Interviewer: The target is the transcriptional regulatory protein YycF from Cecembia lonarensis.
Target sequence: MEGWGSPTLFERLITIEYLMKKVLLIEDDELILKMVEFKLSKEGYQVYIARDGDSGVRAIHELRPDLVITDLMMPFKSGLEVTYLVKKEYPDLPIIVLSALGEEESSVQKAFQLGASDFVAKPFNPNELLLRIKRLI
Starting binder: EEEEEEDEDDKEKKKKKLKKMIEKLIEYLEASNDDDDLDDFLAIVVKELLDDFGMGIDEIIEALEKFLPKKAKKLFKRIIKKLKKKDK

Here is the predicted structure of the unmutated complex.
Amino acid sequence: MEGWGSPTLFERLITIEYLMKKVLLIEDDELILKMVEFKLSKEGYQVYIARDGDSGVRAIHELRPDLVITDLMMPFKSGLEVTYLVKKEYPDLPIIVLSALGEEESSVQKAFQLGASDFVAKPFNPNELLLRIKRLI
Amino acid sequence: EEEEEEDEDDKEKKKKKLKKMIEKLIEYLEASNDDDDLDDFLAIVVKELLDDFGMGIDEIIEALEKFLPKKAKKLFKRIIKKLKKKDK
Repeated sequence: MEGWGSPTLFERLITIEYLMKKVLLIEDDELILKMVEFKLSKEGYQVYIARDGDSGVRAIHELRPDLVITDLMMPFKSGLEVTYLVKKEYPDLPIIVLSALGEEESSVQKAFQLGASDFVAKPFNPNELLLRIKRLI
Repeated sequence: EEEEEEDEDDKEKKKKKLKKMIEKLIEYLEASNDDDDLDDFLAIVVKELLDDFGMGIDEIIEALEKFLPKKAKKLFKRIIKKLKKKDK
């Protein structure tokens, strides 16, 4: 026999967090971090932040996010190296690469060759980034 | 005759950093058209800048008006209005 009525507010909050898609953002720029975290959190995503490629890769292993967004130019490990390592171990994990103005086409080409799912140039429209995320997860 | 505000170089570094953040904020404001979510975001960012740099709201207003073209001033006014409500 099924027991009874609705779960507590606490139980409902835990269930909602468990069902939320997890997005890892690997970026060291404070404005971009705050903007993307705000926009995605408001849309129901669980956003995690890493500020360099090394901590980003560790976070991928620990969190197993549903999507990775990585800056191309980062200290220690570049976004190309992150893409390579992630696609080697997690071929189905989508990755969006962010590129600053002035970063060249050869790096964009290489990111797609390594398996990047999409590429977004800075400065970007946060609503456009959100649409690209929704197509991937 | 002691100076309590010791670091003229630190104040200048703070101003430079603030200017760079404002310039980038303007770039993203221009990349994002009319967006109520962006207005809320910008108010939060400006509040955090006030906290991080120990600067008053009037200093932020002055810097933003210096950078914004006429077409962006309406959006700027909306953001400042939201910031003043949150600062209370």
Structures and outcomes here are all computed: each verdict condenses a prediction model's view of the interface, and none is a lab measurement.
Were the binder to carry D35->A + D37->S + V45->F, how would it be predicted to fare against the target relative to the parent sequence?

Designer: All three sit on the binder's second helix. D35 hydrogen-bonds to the target's N127, D37 has no lasting contact, and V45 only grazes the target's L31. The design is predicted to be on par with the parent sequence, which stays. A35 touches nothing, but S37 now hydrogen-bonds to N127 and F45 rests against L31. Perhaps one polar contact simply stands in for the other.

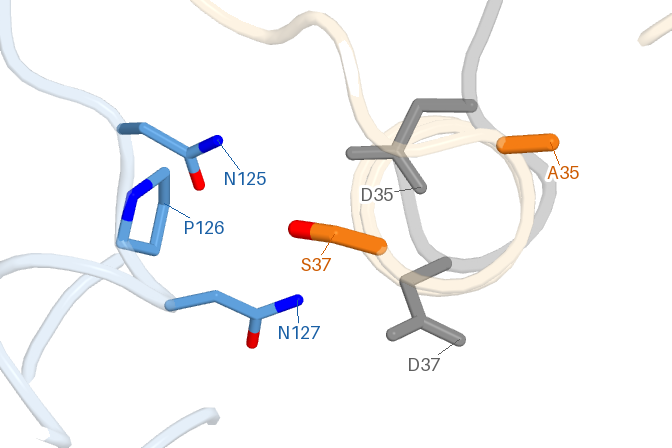
D35->A and D37->S near target residues N125, P126 and N127, with the old side chains gray, the new ones orange and the target's residues blue. The close-ups each come from a single predicted structure, whose polar contacts are dashed; a bond that most other predictions lack is treated as absent in the text.

Interviewer: Next, K24->Y + A31->H on the first helix. Is this predicted to strengthen, weaken or preserve binding?

Designer: K24 lies against the target's D29 and L31 and forms a salt bridge with D29; A31 sits against P123. By this estimate, the design weakens binding. The model can't place either new side chain reliably, so the contacts don't explain the result, and the two substitutions can't be told apart.

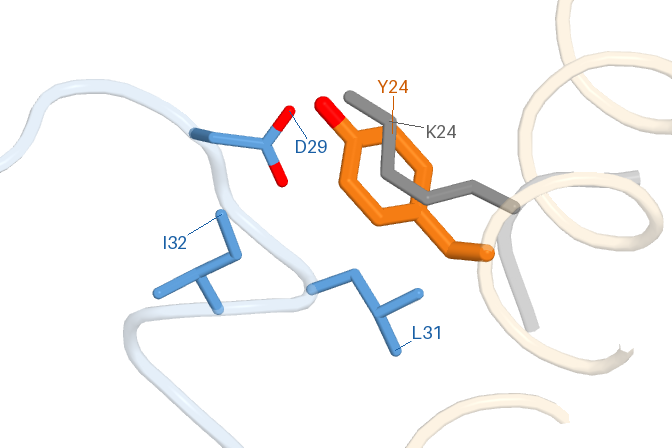
K24->Y near target residues D29, L31 and I32, with the variant laid onto the earlier pose.

Interviewer: Is K24->T + E27->A + D52->K predicted to bind more strongly than the parent sequence?

Designer: K24 has the contacts just described, E27 sits against the target's P123, and D52, on helix two, has no lasting contact. Yes, tighter binding is predicted, and all three substitutions carry forward. T24 hydrogen-bonds to D29 and reaches L31 and I32, A27 keeps P123, and K52 comes loosely near E30. Small side chains seem sufficient on helix one, though the gain belongs to the trio.

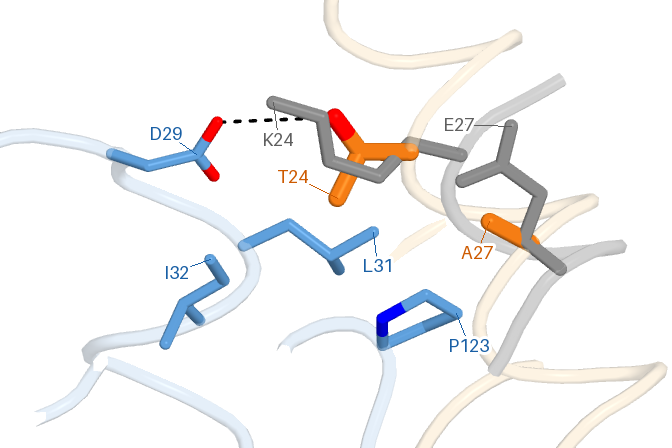
K24->T and E27->A near target residues D29, L31, I32 and P123.

Interviewer: On that new parent, how would L38->K + F41->L be expected to fare?

Designer: Both are on helix two. L38 makes slight contact with the target's P126, while F41 lies against M35 and F38. The design is predicted to be better than the parent sequence, so both are kept. The binder settles differently: K38 touches nothing lasting and L41 meets L31 and M35. Elsewhere, N33 now hydrogen-bonds to N125, D34 to N127, and D37 lies along K39. Leucine's smaller size may permit the shift, but neither substitution is isolated.

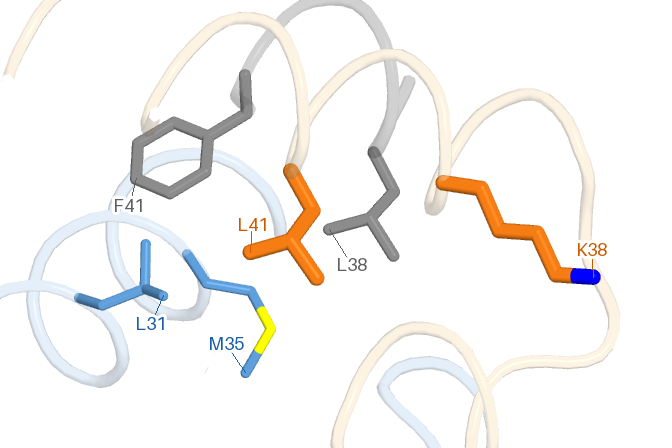
F41->L and L38->K near target residues L31 and M35, with the old binder laid onto the new pose.

Interviewer: What is your best estimate for K20->T + M21->Y + D37->M?

Designer: K20 pairs with the target's D29, M21 brushes L31, and D37 contacts K39 and P126, with a salt bridge to K39. Binding weakens greatly, by this estimate, and the parent sequence stays. None of the new side chains has a dependable position. Two of the substitutions remove charges that have opposite partners on the target, a plausible cost.

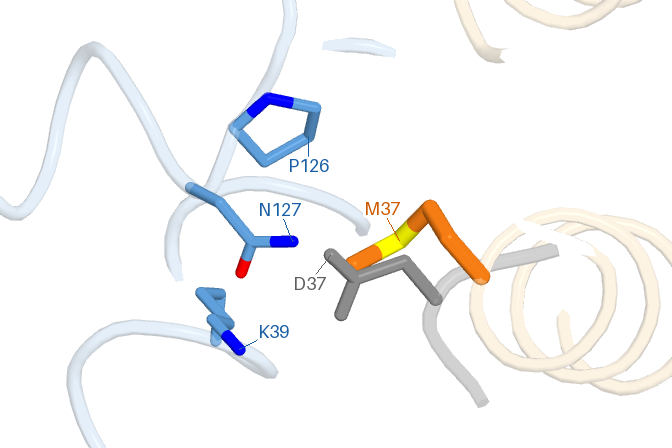
D37->M near target residues K39, P126 and N127.

Interviewer: Is M21->D + T24->H predicted to improve binding?

Designer: M21 only brushes the target's L31, and T24 sits against it. No, binding is predicted to be far weaker, and nothing is carried forward. D21 lies on L31, H24 hydrogen-bonds to D29, and D37 gains a salt bridge with K42. But A31 loses P123, N33 loses N125 and D34 loses N127. A charged aspartate is probably a poor neighbor for greasy L31.

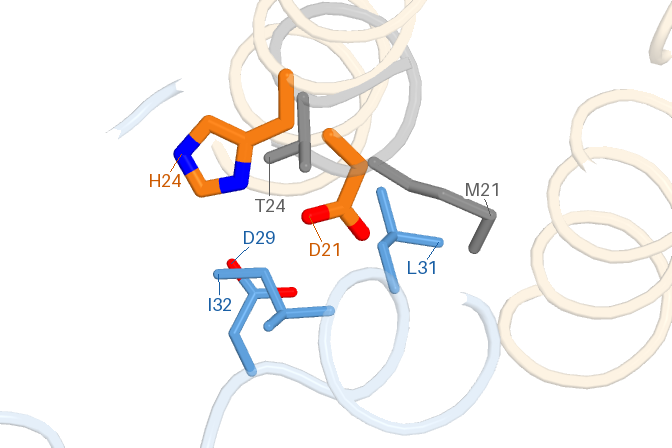
T24->H and M21->D near target residues D29, L31 and I32.

Interviewer: And A27->L + D37->S: how would that be predicted to compare?

Designer: A27 sits against the target's P123; D37 touches K39 and P126 and pairs with K39's charge. The design is likely worse than the parent sequence, which stays. L27 still meets P123, but S37 has only faint contact with K39 and N127. Serine carries no charge to answer K39, which may be the cost. The same substitution looked harmless in the first design, where D37 had no lasting contact to lose.

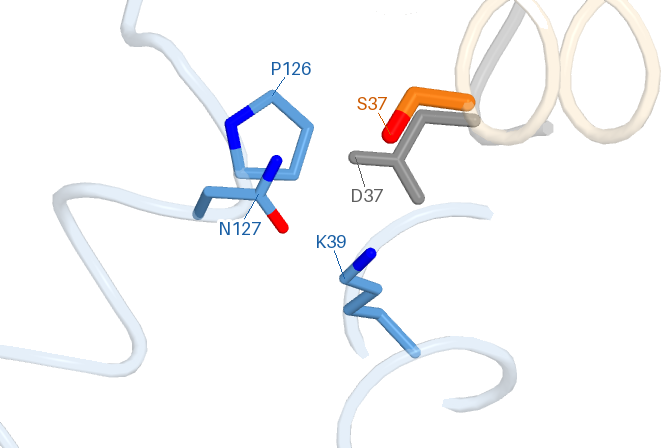
D37->S near target residues K39, P126 and N127.

Interviewer: Is A31->L + K52->E predicted to strengthen, weaken or preserve binding?

Designer: A31 rests on the target's P123 and F124. K52 forms a salt bridge with E30, although it also sits near the like-charged K34. By this estimate, the design weakens binding greatly, and it is dropped. L31 keeps both of its contacts, D37 gains a hydrogen bond to N127, and E52 touches nothing lasting. Glutamate shares E30's negative charge, so an attraction is probably lost.

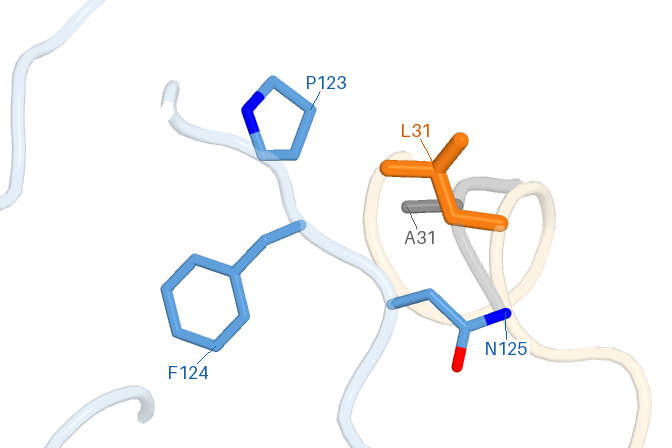
A31->L near target residues P123, F124 and N125.

Interviewer: Is tighter binding predicted with T24->I + Y28->W?

Designer: T24 lies on the target's L31, while Y28 touches I32, M35, P123 and F124. No, the prediction is much weaker binding, and the parent sequence stands. Neither new side chain is placed with confidence. Both are larger than what they replace, so crowding is possible, but the contacts can't confirm it.

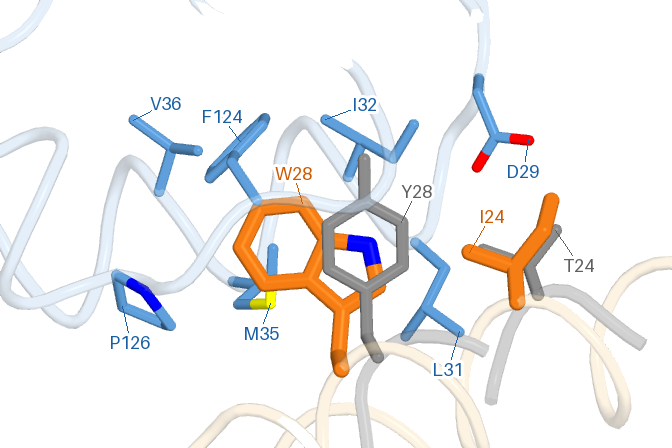
Y28->W and T24->I near target residues including L31, I32, M35 and F124, with the variant laid onto the earlier pose.

Interviewer: How would N33->D + E48->D be expected to fare?

Designer: N33, in the loop between the helices, hydrogen-bonds to the target's N125. E48, on helix two, touches K34 and forms a salt bridge with it, but lies near the like-charged E30. The design is predicted to be on par with the parent sequence, which is retained. D33 keeps N125 and D48 keeps the salt bridge, though K52 loses its own with E30. Both new residues can still do the main polar job of the old ones.

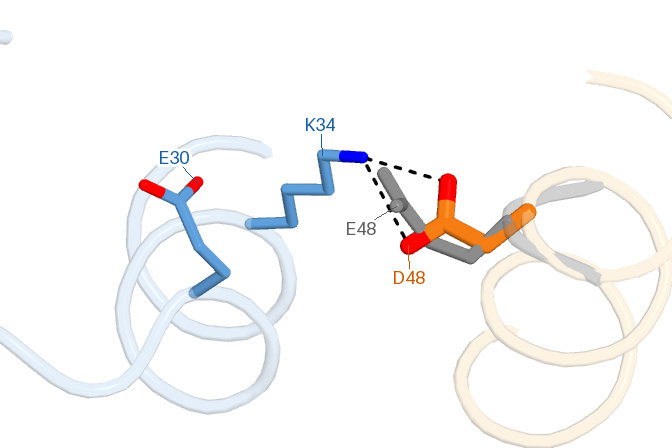
E48->D near target residues E30 and K34.

Interviewer: Your best estimate for S32->I + N33->D + L41->V?

Designer: S32 grazes the target's P126, N33 hydrogen-bonds to N125, and L41 lies against L31 and M35. Binding is preserved, by this estimate, with no change to the parent sequence. I32 sits more firmly on P126, D33 keeps N125, and V41 keeps both contacts. D37 gains a hydrogen bond to N127 as D34 loses one. Valine is smaller than leucine but similarly greasy, which may be why it serves.

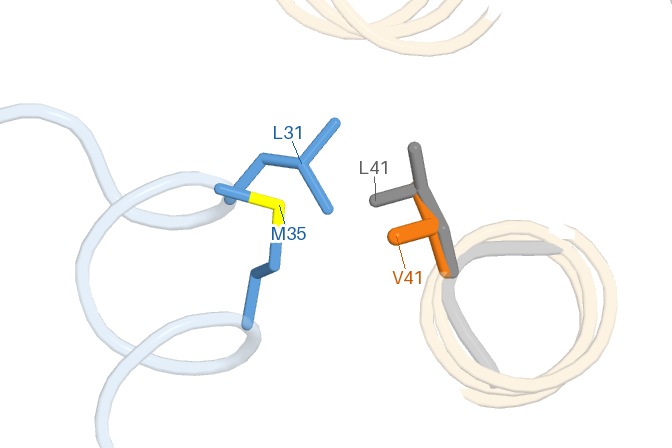
L41->V near target residues L31 and M35.

Interviewer: Is A27->W + N33->Y predicted to improve on the parent sequence?

Designer: A27 rests on the target's P123, and N33 hydrogen-bonds to N125. No, binding is expected to weaken, so the parent sequence remains. W27 covers K122 and P123, and Y33 lies on F124 and N125. T24 now also touches D29, and D37 gains a hydrogen bond to N127, but A31 loses F124, D34 loses N127 and D37 loses K39. These bulky side chains may add contact locally while disturbing their neighbors.

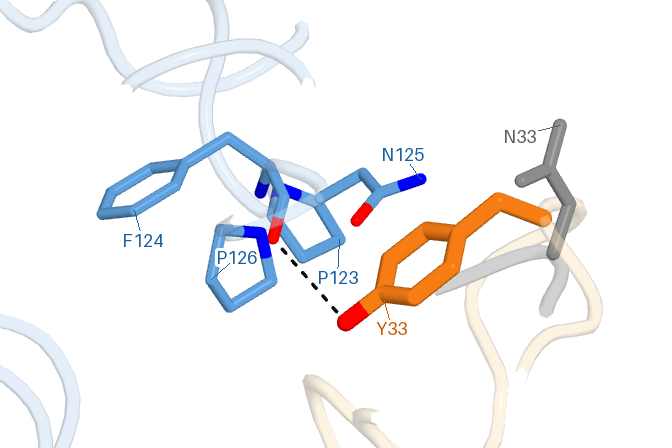
N33->Y near target residues P123, F124, N125 and P126, with the old binder laid onto the new pose.

Interviewer: How would T24->V + D40->I be predicted to compare?

Designer: T24 sits on the target's L31. D40, on helix two, touches F38 and forms a salt bridge with K42. The design is likely on par with the parent sequence, which stays. V24 reaches D29, L31 and I32; I40 keeps F38 but gives up the salt bridge. I44 gains M35, while E48 no longer lies against K34. Extra greasy contact may offset the lost charge pair.

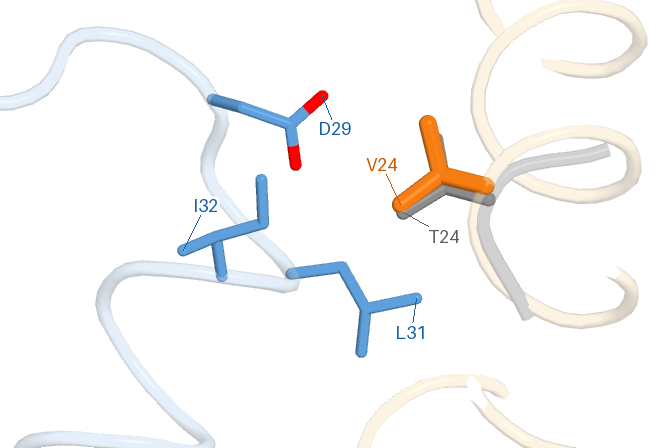
T24->V near target residues D29, L31 and I32.

Interviewer: Is N33->R + E48->D predicted to strengthen, weaken or preserve binding?

Designer: N33 hydrogen-bonds to the target's N125; E48 pairs with K34 while sitting near E30. By this estimate, binding weakens greatly, and neither substitution is kept. R33 touches nothing lasting, while D48 keeps E48's contacts. D35 now pairs with K39 and D37 with K42, but D34 loses N127 and D40 loses K42. Since E48->D appeared in an earlier design that held level, N33->R is the likelier culprit, though it is never tested alone.

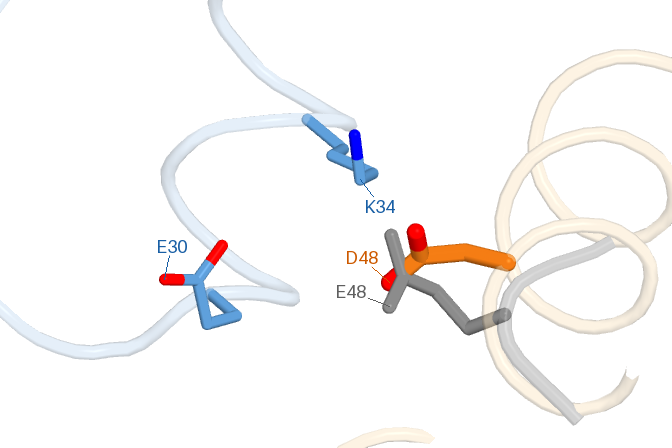
E48->D near target residues E30 and K34.

Interviewer: Is K20->P + L25->Q + D40->T predicted to bind better than the parent sequence?

Designer: K20 pairs with the target's D29, L25 brushes L31, and D40 touches F38 and pairs with K42. No, binding is predicted to be far weaker, and the parent sequence stays. The new side chains have no reliable placement. Proline tends to break helices, and position 20 lies in one, so that is a reasonable suspicion.

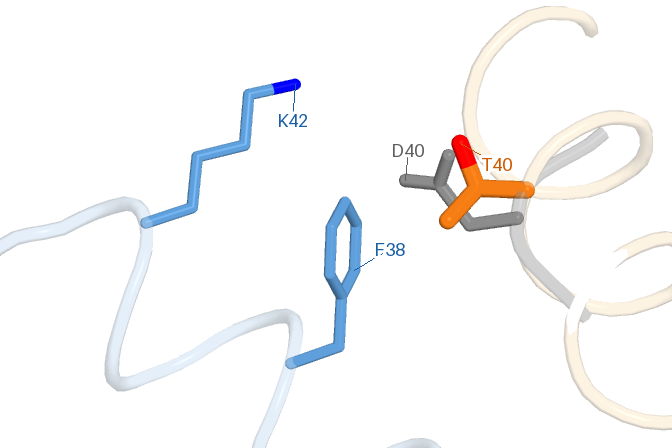
D40->T near target residues F38 and K42.

Interviewer: How would A27->K + D34->G be expected to fare?

Designer: A27 sits against the target's P123, and loop residue D34 hydrogen-bonds to N127. The design is likely worse than the parent sequence, and is set aside. K27 keeps P123 and G34 touches nothing. D37 picks up N127 but loses K39, A31 loses F124, and N33 loses N125. Glycine has no side chain to replace aspartate's hydrogen bond, a likely part of the cost.

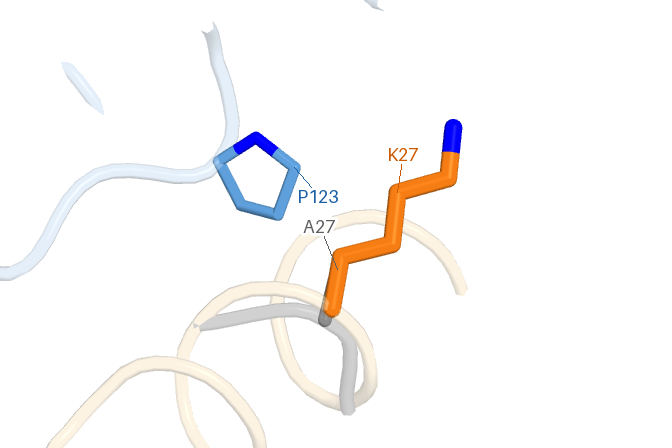
A27->K near target residue P123.

Interviewer: And your best estimate for V45->T + E48->I?

Designer: V45 rests on the target's L31; E48 pairs with K34 but sits near the like-charged E30. Binding strengthens, by this estimate, and both substitutions are adopted. T45 only skims L31, while I48 lies against E30 and L31. Isoleucine removes a negative charge beside E30 and adds greasy contact, which may outweigh the lost salt bridge.

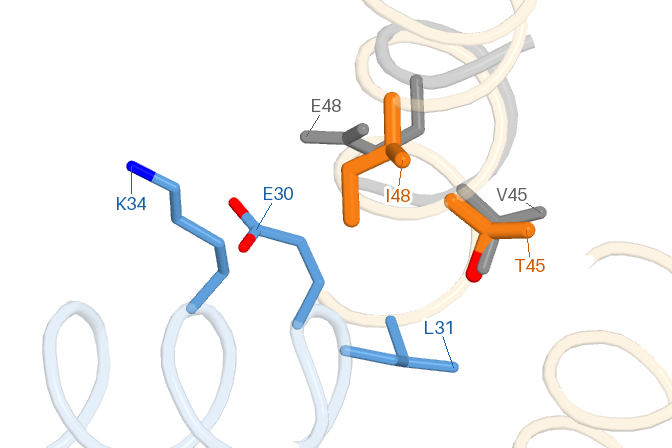
E48->I and V45->T near target residues E30, L31 and K34.

Interviewer: So which design ends up best?

Designer: That last one, predicted to bind far better than the starting binder. It carries K24->T, E27->A, L38->K, F41->L, V45->T, E48->I and D52->K.
Final binder: EEEEEEDEDDKEKKKKKLKKMIETLIAYLEASNDDDDKDDLLAITVKILLDKFGMGIDEIIEALEKFLPKKAKKLFKRIIKKLKKKDK

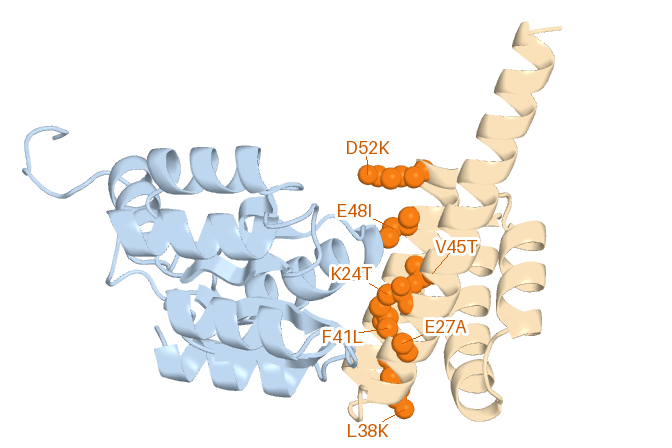
The whole final complex, with the target pale blue, the binder pale orange and the side chains that differ from the start as orange spheres.

Interviewer: What does this target want from a binder?

Designer: The predictions favor a greasy center with matched charges around it. Y28 covers the target's I32, M35, P123 and F124, while M21, L41, I44 and I48 gather around L31, M35 and F38. Position 41 accepts leucine or valine.

Beside P123, small side chains look best. Alanine serves at 27 and 31, and every larger replacement for it tried there sits in a losing design, always with a partner. At 24, threonine works and valine holds level, while tyrosine, histidine and isoleucine appear only in losing designs.

Around the rim, charges should oppose the target's: K20 toward D29, K52 toward E30, D37 toward K39 and D40 toward K42. D40 may be less critical, since a design with isoleucine there holds level. In the loop, asparagine or aspartate at 33 can reach N125, whereas tyrosine and arginine appear in losing designs.

The predictions advise against aspartate beside L31, glutamate near E30, proline within helix one, and bulk beside P123. Most of these warnings come from combined substitutions, so they are leanings, not rules.